# Substitutions in a minibinder against ribonuclease VapC

An arginine on a target helix, within reach of two binder aspartates, was the most distinctive residue of this site on ribonuclease VapC from Actinomycetota. The rest of the site was largely helical and mixed aliphatic side chains with polar and charged ones. All structures and binding effects were predicted by computation, and none was measured.

Target sequence: MTMFVDTGIAIAVLDVDDPRHRPAVSRLAREPDPRILSSTWGEVMVAAYAKGERQIRLATEILDTAFDRVDLDREVVETAARLRGRLLRKGVASSRLPMLDAMVVAAAVVHDDKAMTTDRTWPLAELRVKQRVVIV

Starting binder, 68 residues: MSPEEQAAIDARALARARAIFKNITMHNEGVSEEEAEAMFEAFVADYNRRIGGTPEEMLEEFLDLVDQ

In the starting model, binder helix 1 ran from target P32 past T65 and V25 to V16 and D17. On binder helix 3, D64 and D67 formed salt bridges with the target arginine, R22. Each variant was compared with the baseline, the best design up to that point.

Variant 1. A to N at position 13 ranked worse. Binder A13, in helix 1, had no persistent target contact, and the variant could not be placed reliably, so contacts did not explain the result. Alanine stayed.

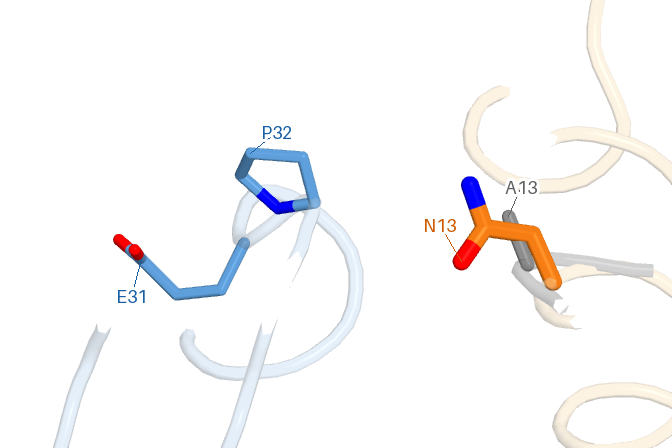
A to N at position 13, with the old side chain gray, the new one orange and target E31 and P32 blue. Only one of the repeated predictions is pictured each time, with dashes for its possible hydrogen bonds; the text goes by what most predictions agree on, which may be fewer bonds.

Variant 2. E to D at position 4 was predicted to be neutral and was not kept. Neither acid, near the start of helix 1, engaged the target steadily, so shortening the side chain probably mattered little.

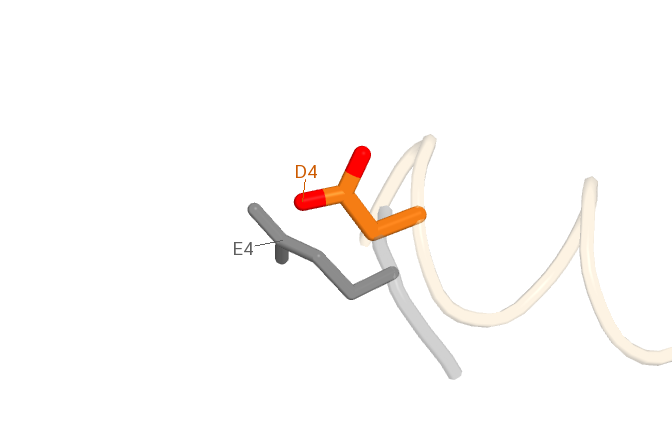
E to D at position 4, with no target residue near enough to show.

Variant 3. With I to M at position 9, predicted affinity held level, and isoleucine stayed. Both hydrophobic side chains lay against target P32 from helix 1, apparently serving equally well.

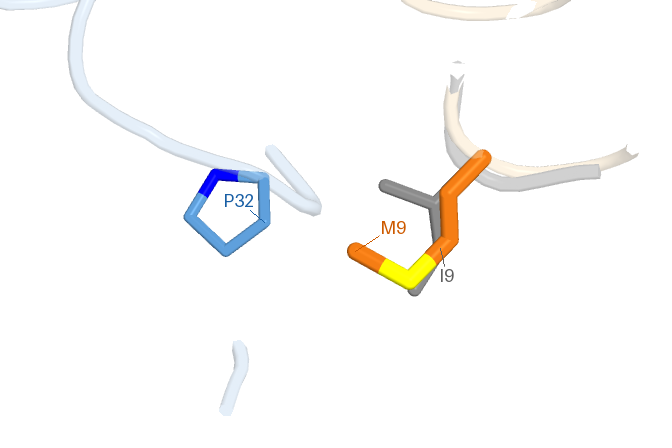
I to M at position 9, beside target P32.

Variant 4. I to Y at position 24 was strongly disfavored by the calculation and was discarded. The helix 1 isoleucine had rested on target H21, whereas the variant had no reliable binding geometry. The larger aromatic ring may not have fitted.

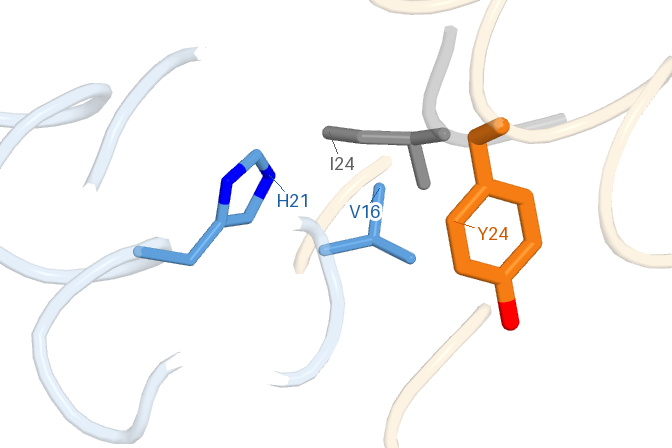
I to Y at position 24, with target V16 and H21.

Variant 5. E to A at position 56 improved the modelled interface and entered the baseline. The helix 3 glutamate had leaned on target A29, which alanine only grazed. The benefit may have come from removing a charge from beside a nonpolar side chain.

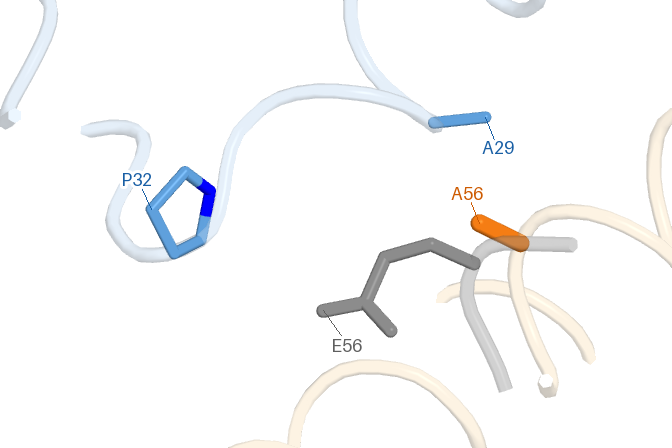
E to A at position 56, with target A29 and P32.

Variant 6. V to E at position 44 ranked better and was carried forward. Neither residue, in helix 2, contacted the target consistently. Elsewhere, binder A56 settled against target A29 while binder L59 left it, but this exchange did not clearly explain the gain.

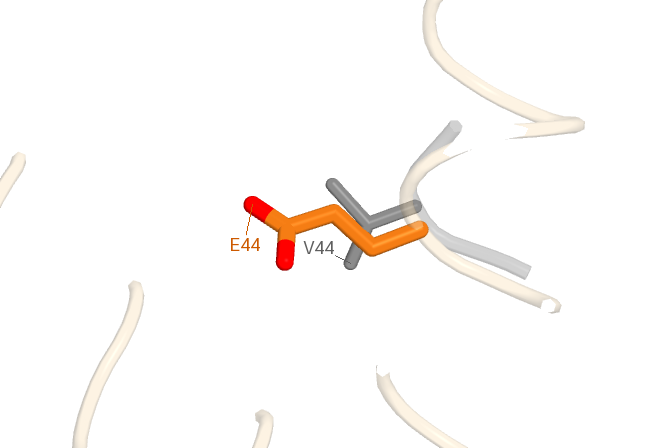
V to E at position 44, with no target residue close enough to draw.

Variant 7. L to D at position 63 made predicted affinity fall sharply, and leucine was retained. This helix 3 residue had nestled against target R22 and V25, with a backbone hydrogen bond to R22. The variant gave no dependable pose, plausibly because a short, charged side chain could not replace the hydrophobic packing.

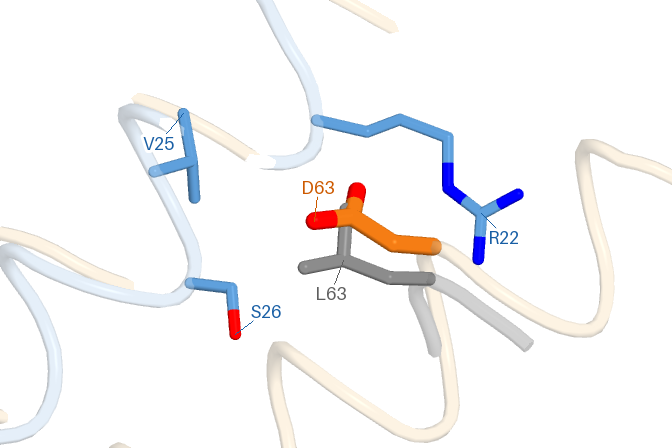
L to D at position 63, with target R22, V25 and S26.

Variant 8. R to T at position 16 ranked about the same and was not adopted. The helix 1 arginine had hydrogen-bonded to the backbone of target E31 and touched P34 and A66. Threonine kept A66 and bonded to the target T65 backbone instead. Binder R12 gained a salt bridge with target D68, binder M26 met target L58, and binder A19 moved from target T65 to I62. Gains and losses apparently balanced.

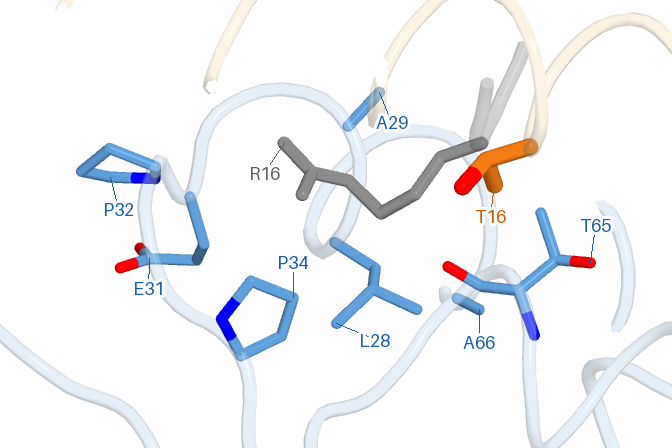
R to T at position 16, with target residues including E31, P34, T65 and A66.

Variant 9. D to E at position 67 was predicted to be neutral, leaving the baseline unchanged. Both acids formed a salt bridge with target R22, and the longer glutamate also lay against it. The charge pairing seemed to tolerate either length.

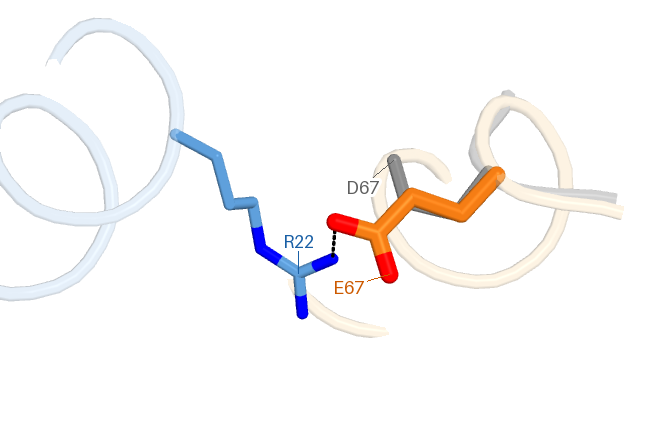
D to E at position 67, beside target R22.

Variant 10. N to L at position 23 left predicted affinity about level, and asparagine stayed. From helix 1 it had hydrogen-bonded to the target L14 backbone and touched I62. Leucine instead met target L14, V16 and L58, while binder L63 lost its backbone hydrogen bond to target R22. Nonpolar contact probably offset the lost bonds.

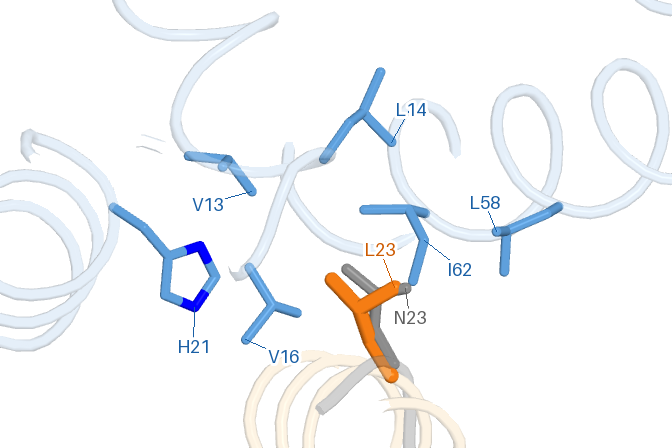
N to L at position 23, with target residues including L14, V16, L58 and I62.

Variant 11. With L to W at position 63, the modelled interface deteriorated greatly, and the substitution was dropped. Leucine's fit against target R22 and V25 gave way to an uncertain pose. Since aspartate had also fared badly, the position appeared to need both nonpolar character and moderate size.

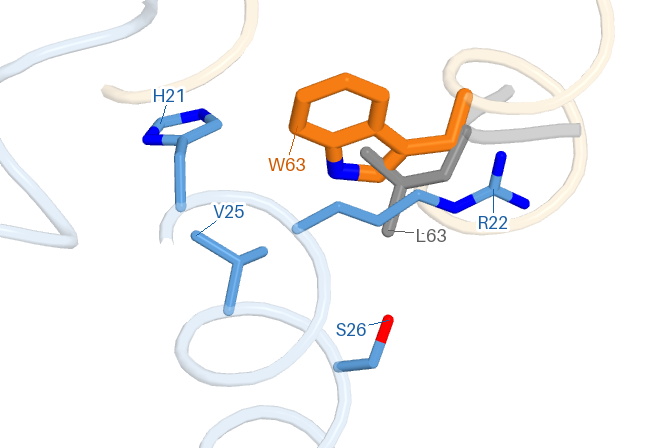
L to W at position 63, with target H21, R22, V25 and S26.

Variant 12. R to Y at position 16 was favored by the calculation and joined the baseline. Tyrosine gave up target E31 and P34, kept A66, added V25, A29 and T65, and hydrogen-bonded to the V25 backbone. A ring with a polar tip plausibly suited this mostly nonpolar patch spanning two target helices. Binder R12 paired with target D68, binder A15 reached target T65, and binder A19 shifted from there to target E61. Binder I9 and E60 lost their packing against target P32 and S26, respectively.

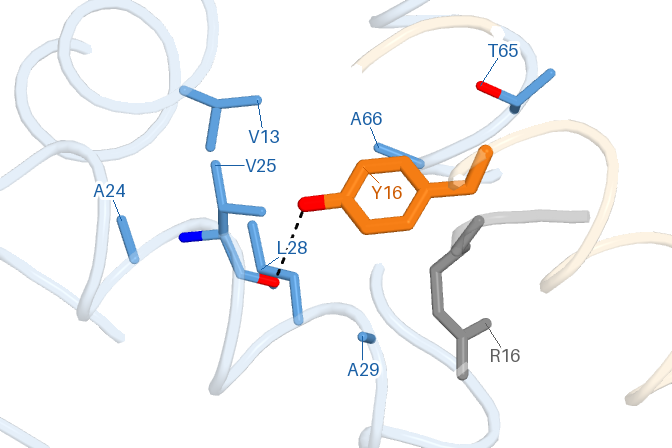
R to Y at position 16, with target residues including V25, A29, T65 and A66.

Variant 13. E to R at position 33 ranked no better or worse and was not kept. The helix 2 glutamate had formed a salt bridge with target R57 while lying near the like-charged target E61. Arginine reversed this, pairing with E61 but approaching R57. A few contacts shifted elsewhere, but having one attraction and one repulsion either way probably explained the tie.

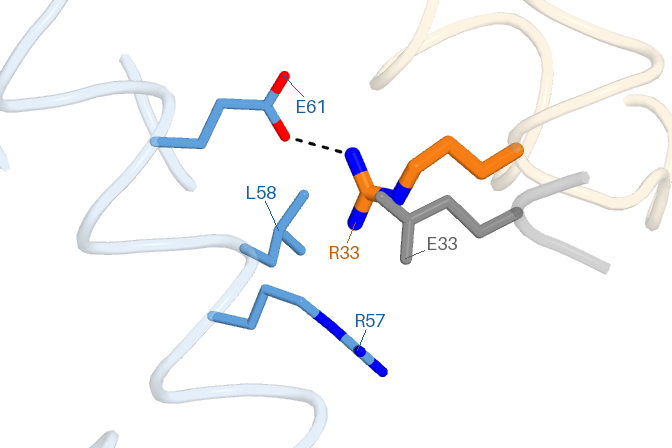
E to R at position 33, with target R57, L58 and E61.

Variant 14. M to Y at position 26 was neither favored nor disfavored by the calculation, so methionine remained. The helix 1 side chain exchanged target L58 for R54, seemingly an even trade. Binder R12 gained a hydrogen bond to the target A66 backbone, binder I20 reached target I62, and binder I24 lost target H21.

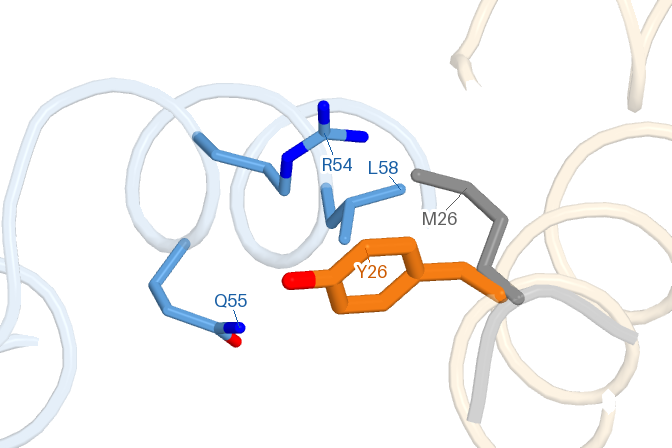
M to Y at position 26, with target R54, Q55 and L58.

Variant 15. I to Y at position 24, tried on the updated baseline, was predicted to be strongly deleterious and was rejected. Isoleucine had touched target V16 and H21, while tyrosine kept only V16. Variant 14 had lost H21 without a net penalty, so poor accommodation of the ring seemed likelier than that loss alone to be the cause.

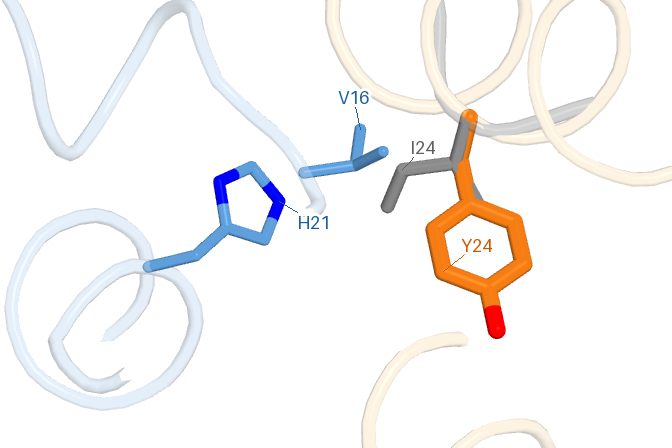
I to Y at position 24, beside target V16 and H21.

Variant 16. When A to N at position 13 was tried on the updated baseline, predicted affinity rose, and the substitution was kept. Where alanine had made no lasting contact, asparagine hydrogen-bonded to the target A29 backbone, although binder I24 lost target H21. The same substitution had ranked worse in variant 1. The intervening changes may have positioned the amide to bond, but no variant isolated which of them mattered.

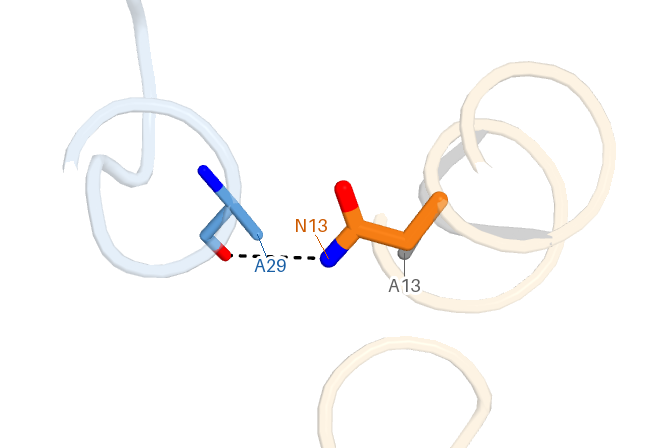
A to N at position 13, beside target A29.

Variant 16 was the best design overall, ranking far better than the start with a confidently predicted interface. It carried A to N at position 13, R to Y at position 16, V to E at position 44 and E to A at position 56.

Final sequence: MSPEEQAAIDARNLAYARAIFKNITMHNEGVSEEEAEAMFEAFEADYNRRIGGTPAEMLEEFLDLVDQ

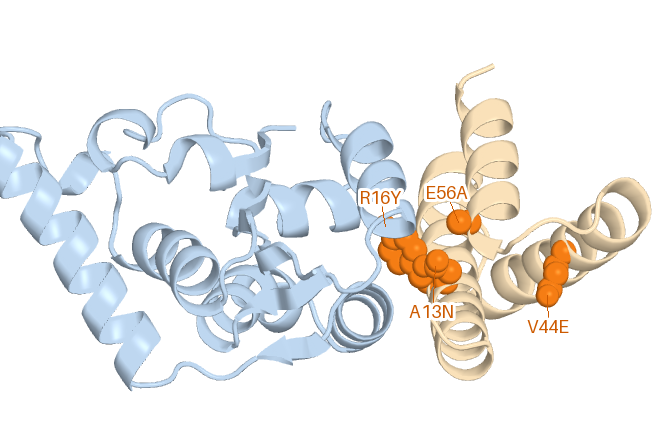
The final complex, with the target pale blue, the binder pale orange and side chains that differ from the start as orange spheres.

The predictions favored an interface carried by binder helices 1 and 3. On helix 1, they favored side chains able to bond to the target backbone: an amide at position 13, in the later background, and a tyrosine at 16 that also covered target V25, A29, T65 and A66. Binder I20 and I24 supplied aliphatic packing, while position 23 accepted asparagine or leucine. Binder K22 and H27, never varied, made polar contacts with target E61 and D17, respectively.

On helix 3, the best model surrounded target R22 with binder L63 and the acids E60, D64 and D67, with either acid tolerated at 67. The calculation also preferred alanine at 56 and, for unclear reasons, glutamate at 44 in helix 2. The clearest things to avoid were tyrosine at binder position 24 and aspartate or tryptophan at 63: at both positions, the predictions favored a medium-sized aliphatic side chain.